Biochemist: One isoleucine stands out on the target, a DUF4192 family protein from Microbacteriaceae: its backbone pairs with a strand of our minibinder while its side chain meets the binder's nonpolar groups.

The target is MKPPHYDPDQMLPLSTPERIEGRVLSLVGRATRREIWFLFVNHRDAQLPIILPLQDHPSFPAPGDPERFTRMLSHVGEATDAAGVIVVIERYADHMLAPSDLAWASTLHAAAAASSLILRGVLLSHARGVRWVAPDDYLFPVGGATA

The starting binder is MSDEREERYLRRLEYYAENGYPVARMSYEEFLEYFRELDRRIARAGGDPEAVRAAYRERFERLYEESERRIRELLRRAR

Modelled complex:
Amino acid sequence: MKPPHYDPDQMLPLSTPERIEGRVLSLVGRATRREIWFLFVNHRDAQLPIILPLQDHPSFPAPGDPERFTRMLSHVGEATDAAGVIVVIERYADHMLAPSDLAWASTLHAAAAASSLILRGVLLSHARGVRWVAPDDYLFPVGGATA
Amino acid sequence: MSDEREERYLRRLEYYAENGYPVARMSYEEFLEYFRELDRRIARAGGDPEAVRAAYRERFERLYEESERRIRELLRRAR
């Protein structure tokens, strides 16, 4: 499904998990590259014309990255009407969460918590589609190997 | 050239350009430099709240302008 033409006065607000997932599926869809996307909404959950795909990031966040991404998110909040952020981890692989996915999700969750924006959620764009990454997956990793 | 993923990627970029989705793609290295330059501009603002807000807006707008130019060039070469 293709996303609609961007029109801030007529776009459906991203006020439910289903609407967020649908928008991410239409904008990002099945993975083509390895990128981390930042999508932004205002206080009414209307999508802002602010889409930031990041490429060539390290497999695991660098030591200073929590602070860098906190500043990035805060700068967007200062420059625009952004009140919330949606994070999409895109990588061309299966739907299983890798340690690197969990590390980035955890780091960006902490960065959003330290910023003026509310994290609306984290999704994974993988070879077959898009799925949610629940906070329990990256804050309380269970069921996986401890190695 | 015949990578199905490459074609989906290019079609996605074309869709954004045609449908009003401003996309500011940057590499991780460009991300690091962007914030160094922003920090310099904020320092020059001297603590004035309006000057700080203007610095954020100006840097953000230039990011999108440059990215849009790069995306259109990429699409032009692919034709």
């Amino acid at each position: 499904m293709k996303p609609p033409h961007y029109d801030p006065d007529q776009m459906l607000p991203l006020s439910t998990p289903e609407r967020i997932e649908g928008r991410v599926l239409s904008l990002v869809g099945r993975a083509t590259r390895r990128e981390i996307w930042f999508l932004f909404v205002n206080h009414r959950d209307a999508q802002l014309p602010i889409i930031l795909p990041l490429q060539d990031h390290p497999s695991f966040p660098a030591p200073g990255d929590p602070e860098r991404f906190t500043r990035m998110l805060s700068h967007v909040g200062e420059a625009t009407d952004a009140a919330g952020v949606i994070v999409v981890i895109e990588r061309y692989a299966d739907h299983m969460l890798a340690p690197s996915d969990l590390a980035w999700a955890s780091t960006l969750h902490a960065a959003a918590a330290a910023s003026s924006l509310i994290l609306r959620g984290v999704l994974l764009s993988h070879a077959r589609g898009v799925r949610w990454v629940a906070p329990d997956d990256y804050l309380f990793p269970v069921g996986g190997a401890t190695a | 050239m015949s990578d199905e993923r490459e074609e989906r990627y290019l079609r996605r970029l074309e869709y954004y350009a045609e449908n009003g989705y401003p996309v500011a793609r940057m590499s991780y290295e460009e991300f690091l430099e962007y914030f160094r330059e922003l920090d310099r501009r904020i320092a020059r603002a001297g603590g004035d709240p309006e000057a700080v807000r203007a610095a954020y807006r100006e840097r953000f707008e230039r990011l999108y302008e440059e990215s849009e130019r790069r995306i259109r060039e990429l699409l032009r070469r692919a034709r």

Structural biologist: That is the target's I51. The binder's short strand lies along it, helix 1 covers the target's L27 to R33, and helices 2 and 3 reach its R68 to T80. Every structure and outcome here is computed, not measured in an assay.

Biochemist: The starting design is the current lead. What does the replacement R57->T in binder helix 3 do?

Structural biologist: R57 only grazes the target's A79. The variant scores level with the lead and is set aside. T57 has no lasting contact, so there was probably little to lose.

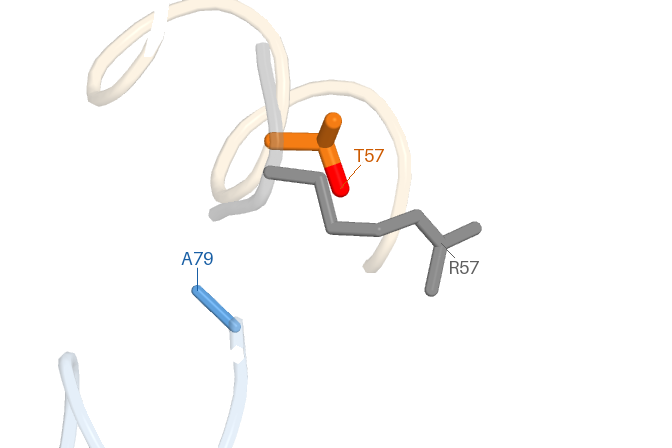
R57->T beside the target's A79, with the old side chain gray, the new one orange and target residues blue. Only one of the repeated predictions is pictured each time, with dashes for its possible hydrogen bonds; the text counts only contacts that most of the models share.

Biochemist: How about R12->N, Y21->F and V23->L together?

Structural biologist: In helix 1, R12 hydrogen-bonds to the target's V28 and T32 and pairs with its E90. Loop residue Y21 bonds to the target's P4 backbone, and both it and strand residue V23 touch I51. The trio is predicted to bind far worse. No reliable pose emerges, so I cannot assign blame.

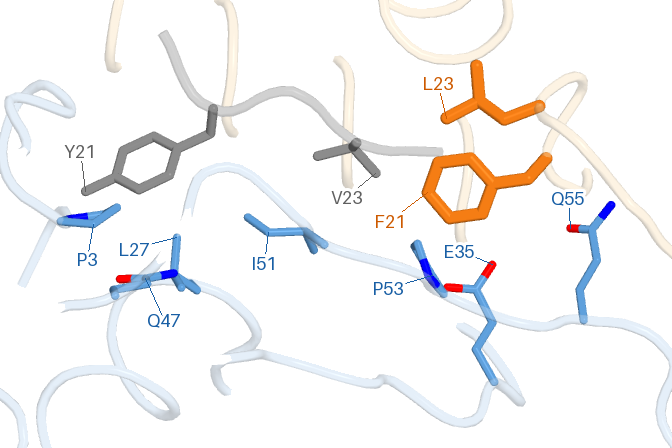
Y21->F and V23->L, laid onto the earlier pose, near the target's L27, I51 and P53.

Biochemist: And Y21->P with R57->F?

Structural biologist: Y21 also rests against the target's Y6 and L27, while R57 is peripheral. This pair scores far below the lead, again without a trustworthy pose. Proline may distort the loop, though neither replacement is isolated.

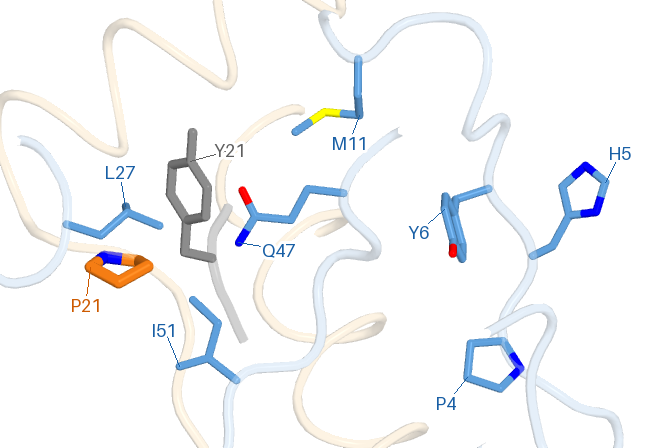
Y21->P near the target's P4, Y6, L27 and I51.

Biochemist: What about R12->K, Y16->K and I42->T?

Structural biologist: R12 holds its polar network, its helix neighbor Y16 contacts the target's L27 and W37, and I42 has no partner. Predicted binding is essentially unchanged, and the lead stays. K12 shifts to the backbone of the target's M1, L25 and S26. K16 keeps the tyrosine's partners, plausibly because lysine offers both a nonpolar stem and a hydrogen-bond donor.

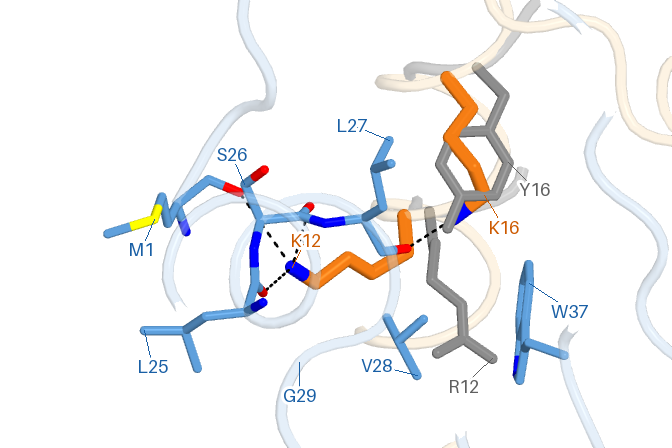
R12->K and Y16->K near the target's S26, L27 and W37.

Biochemist: In helix 2, what comes of F35->V?

Structural biologist: F35 lies against the target's R71 and M72. Valine is predicted to strengthen binding and joins the lead. V35 touches the target's R68 and R71, the binder's Y34 reaches M72, and its P22 gains a backbone bond to I51. A smaller side chain may let the binder settle closer.

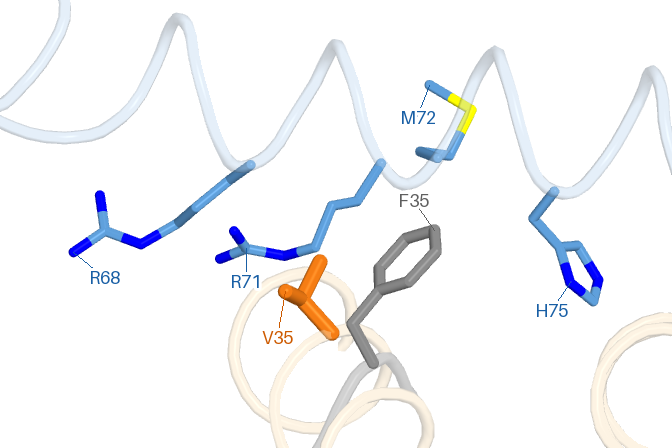
F35->V beside the target's R68, R71 and M72.

Biochemist: Suppose we reverse a charge, with R25->E?

Structural biologist: This loop arginine pairs with the target's E35, bonds to Q55 and touches P53, with R33 nearby. The reversal is predicted to destabilize the complex severely. The pose shifts and E25 sits near the target's E35, so repulsion between the acids is a likely cause.

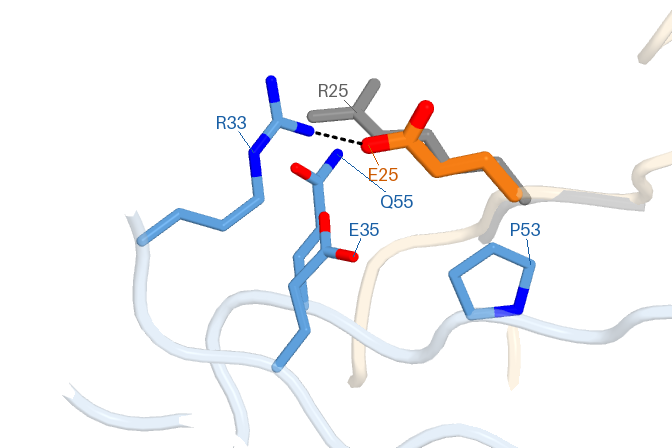
R25->E among the target's R33, E35, P53 and Q55.

Biochemist: The next round combines P22->K, A24->V and L38->I.

Structural biologist: Strand residues P22 and A24 pair with the target's I51 backbone, and L38 in helix 2 touches its H75. The combination scores above the lead and replaces it. K22 adds a backbone bond to the target's P49, while V24 and I38 keep those partners. Lysine has the amide hydrogen proline lacks, and valine suits strands, but the credit cannot be divided.

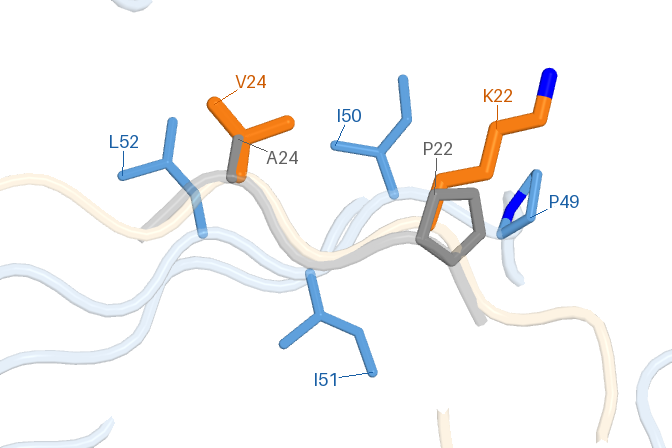
P22->K and A24->V along the target's P49 to L52.

Biochemist: What happens with Y28->W?

Structural biologist: Y28, in helix 2, lies against the target's H57 and P58 and hydrogen-bonds to D65. Tryptophan scores about the same and is not adopted. It additionally reaches the target's L54, F69 and W104 but loses the D65 bond, perhaps an even trade.

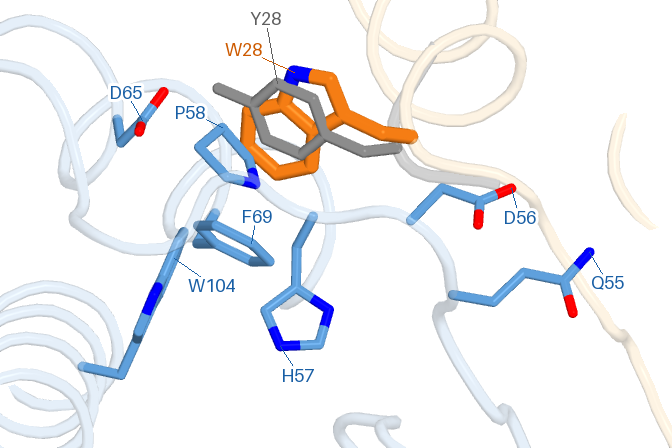
Y28->W among the target's H57, P58, D65, F69 and W104.

Biochemist: Consider R12->E, V23->F and A55->S.

Structural biologist: R12 pairs with the target's E90, V23 touches its P53, and A55 has no partner. The variant is predicted to bind much worse. E12 trades the old network for a salt bridge to the target's R33, and F23 extends to W37 and I51. An acid near E90 or a crowded strand could be responsible.

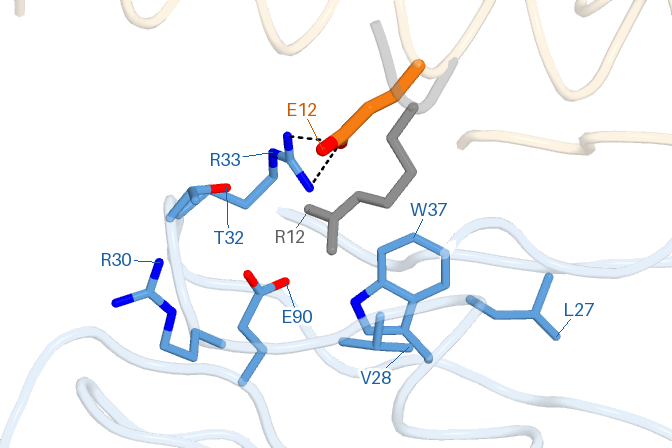
R12->E near the target's T32, R33, W37 and E90.

Biochemist: What about R25->A?

Structural biologist: In this lead, R25 contacts the target's P53 and Q55 and sits near the like-charged R33. Alanine makes no appreciable difference to the prediction, so the lead stands. A25 keeps only P53. The positive charge seems dispensable, which suggests glutamate's problem was the negative charge it brought.

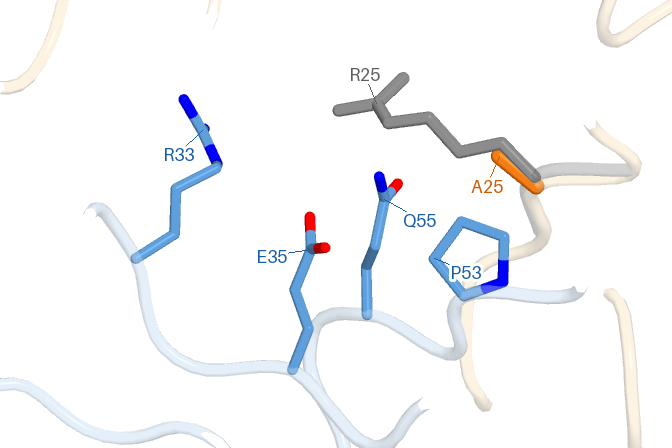
R25->A near the target's R33, E35, P53 and Q55.

Biochemist: And two glycines, R12->G and Y34->G?

Structural biologist: R12 engages the target's V28, T32, W37 and E90, and Y34 in helix 2 its M72 and H75. The pair scores roughly level and is not kept. Neither glycine holds a contact, so the contacts do not explain this tolerance, but neither side chain appears essential.

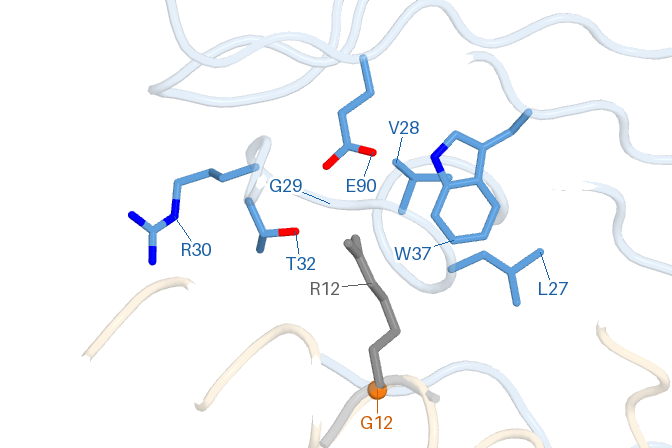
R12->G near the target's V28, T32, W37 and E90.

Biochemist: How do R8->Q, F31->D and I38->R fare?

Structural biologist: R8 bonds to the target's R30 backbone, F31 sits among its L54, R68, F69 and M72, and I38 touches H75. Together the replacements are predicted to weaken binding. Q8 loses that bond, D31 pairs with the target's R68 but leaves L54 and F69, and R38 approaches the like-charged R71. Putting charges on this partly nonpolar face may be costly.

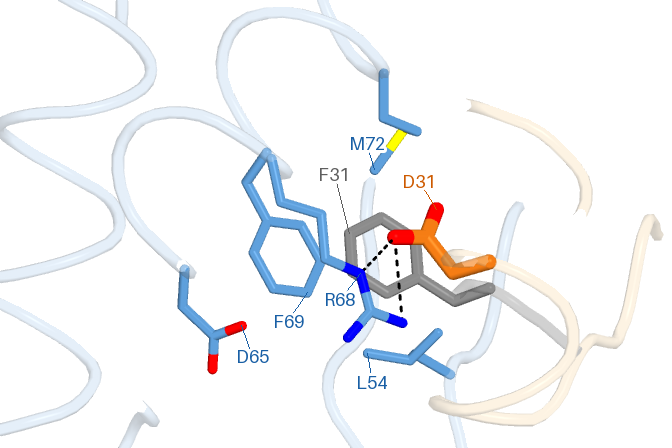
F31->D among the target's L54, R68, F69 and M72.

Biochemist: Now R25->A again, with Y56->M?

Structural biologist: R25 contacts the target's P53 and Q55, and Y56 in helix 3 its H75 and E78. The pair is predicted to stabilize the complex and becomes the current lead. A25 retains P53, and M56 only H75. Since alanine alone was neutral, methionine probably makes the difference, at least in this pairing, perhaps by fitting H75 more flexibly.

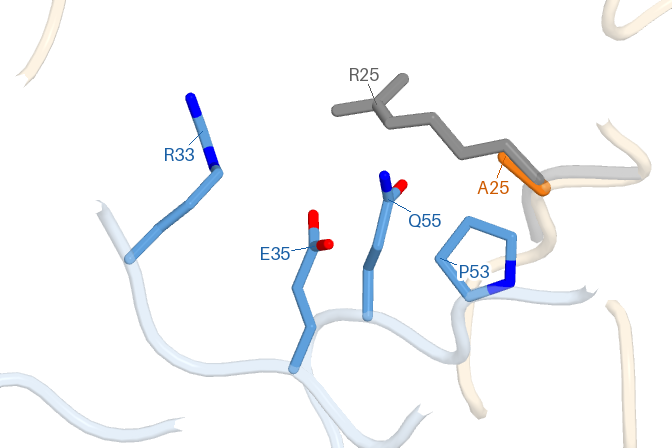
R25->A beside the target's E35, P53 and Q55.

Biochemist: What does D39->Q do?

Structural biologist: D39, in helix 2, forms a salt bridge with the target's R71. Predicted binding hardly moves, and aspartate stays. Q39 still leans on R71, so the charge pairing apparently adds little.

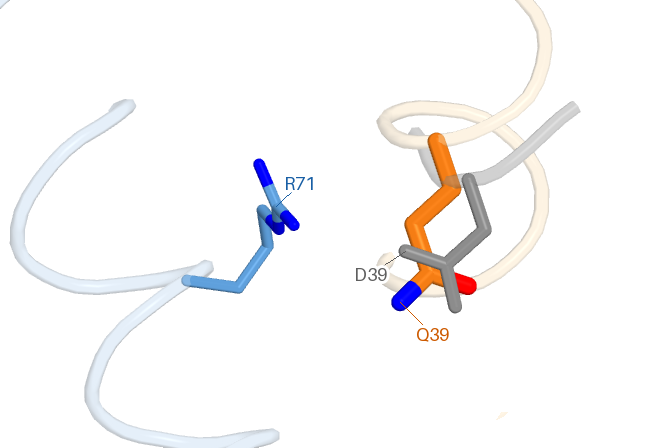
D39->Q beside the target's R71.

Biochemist: Then Y16->I, R53->K and F60->V?

Structural biologist: Y16 contacts the target's L27, W37 and I51. In helix 3, R53 touches the target's E78, and F60 its I50 and V76. This set scores below the lead. I16 keeps only L27, without the hydrogen bond, and K53 and V60 merely brush the target. The shorter side chains probably leave nonpolar surface uncovered.

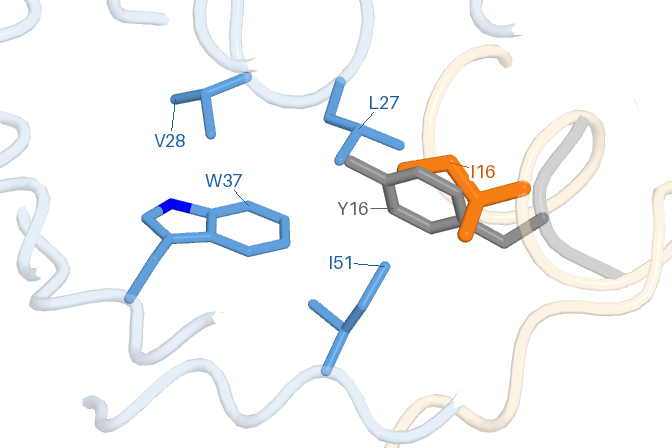
Y16->I near the target's L27, W37 and I51.

Biochemist: What if we revert with K22->P, V24->A and M56->Y?

Structural biologist: K22 and V24 pair with the target's strand, and M56 touches its H75. The reversion is predicted to bind worse. P22 loses its backbone bonds to the target's P49 and I51, although A24 keeps its own and Y56 bonds to H75. That fits a role for strand pairing, without isolating it.

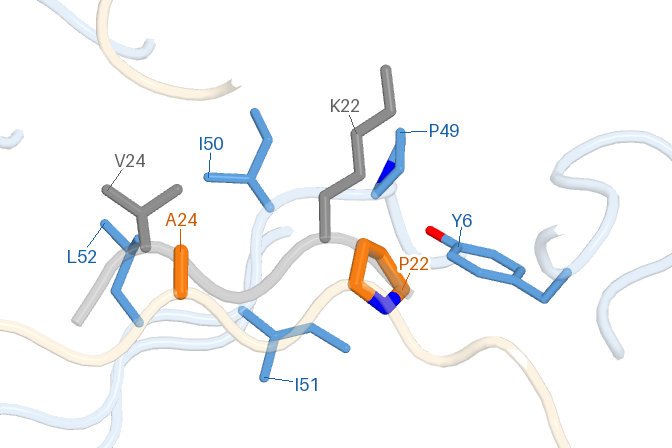
K22->P and V24->A along the target's P49 to L52.

Biochemist: Take R12->K, Y21->L and Y28->W.

Structural biologist: R12 bonds to the target's V28, T32 and E90, Y21 to its P4, and Y28 to its D65. The variant is predicted to bind better and takes over as lead. K12 keeps V28 and E90, L21 nestles against the target's Y6, P49 and I51, and W28 reaches L54, F69 and W104. Better nonpolar fit may explain it, but tryptophan alone was neutral earlier, so no single replacement earns the credit.

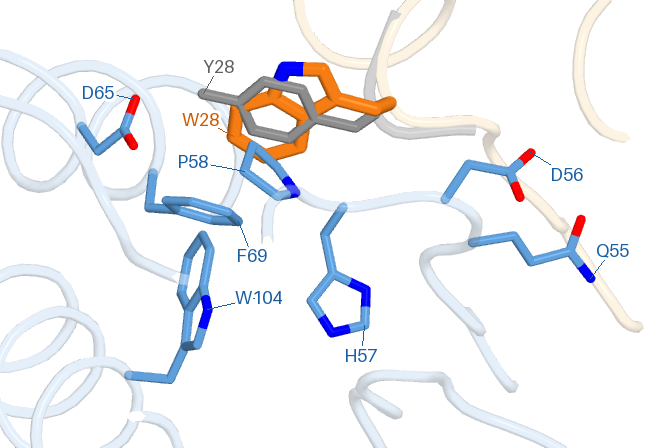
Y28->W against the target's H57, P58, F69 and W104.

Biochemist: And Y16->M, L21->Y and R44->K?

Structural biologist: Y16 bonds to the target's L27 backbone, L21 touches its Y6, P49 and I51, and R44 has no partner. These are predicted to weaken binding sharply. M16 keeps the packing but cannot make that bond, and Y21 regains P4 while leaving P49. Either could contribute, though the contacts hardly explain so large a drop.

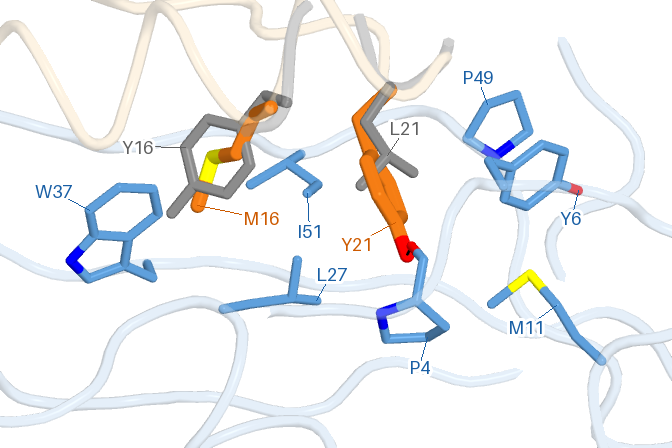
L21->Y and Y16->M near the target's P4, L27, W37, P49 and I51.

Biochemist: What about E4->R, Y9->F and F31->T?

Structural biologist: In helix 1, E4 pairs with the target's R30, and Y9 touches its T32 and R33. F31 covers the target's L54, R68, F69 and M72. The set scores on a par with the lead, which stays. R4 loses its partner, F9 keeps both, and T31 touches only F69. The ring at 31 thus seems expendable here.

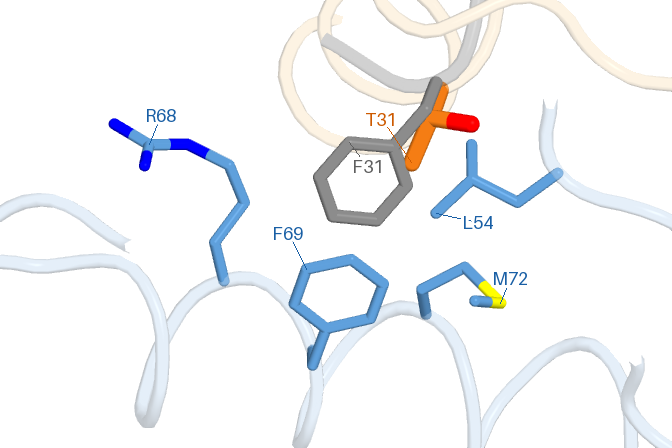
F31->T near the target's L54, R68, F69 and M72.

Biochemist: Which design comes out best overall?

Structural biologist: The one carrying R12->K, Y21->L, P22->K, A24->V, R25->A, Y28->W, F35->V, L38->I and Y56->M. It scores far above the start, with a confidently predicted interface.

Its sequence is MSDEREERYLRKLEYYAENGLKVVAMSWEEFLEYVREIDRRIARAGGDPEAVRAAMRERFERLYEESERRIRELLRRAR

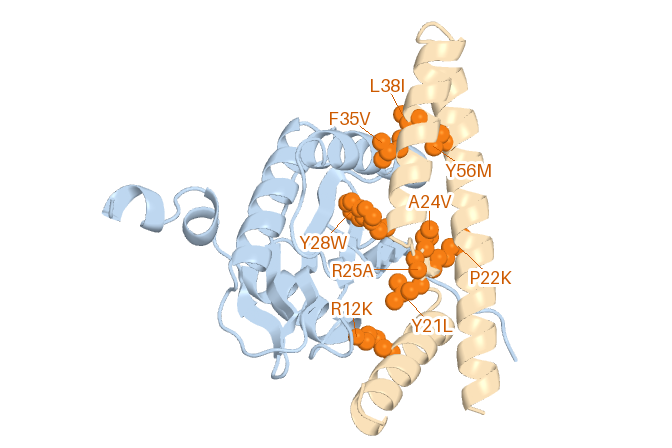
The final complex, with the target pale blue, the binder pale orange and side chains differing from the start as orange spheres.

Biochemist: So what does this target want from a binder?

Structural biologist: The predictions favor backbone pairing from binder positions 22 to 26 along the target's P49 to Q55, with a free amide at 22. Around that they favor leucine at 21, an aromatic at 28, compact valine at 35, methionine at 56 against the target's H75, and phenylalanine at 60 over its I50 and V76. Position 16 seems to need a long side chain that can bond to the target's L27 backbone, while 12 accepts arginine, lysine or even glycine.

Above all, they argue against an acid at 25, beside the target's E35. Less certainly, because other replacements came along, they disfavor an acid at 12, proline at 21, larger residues at 23, and charges at 31 and 38.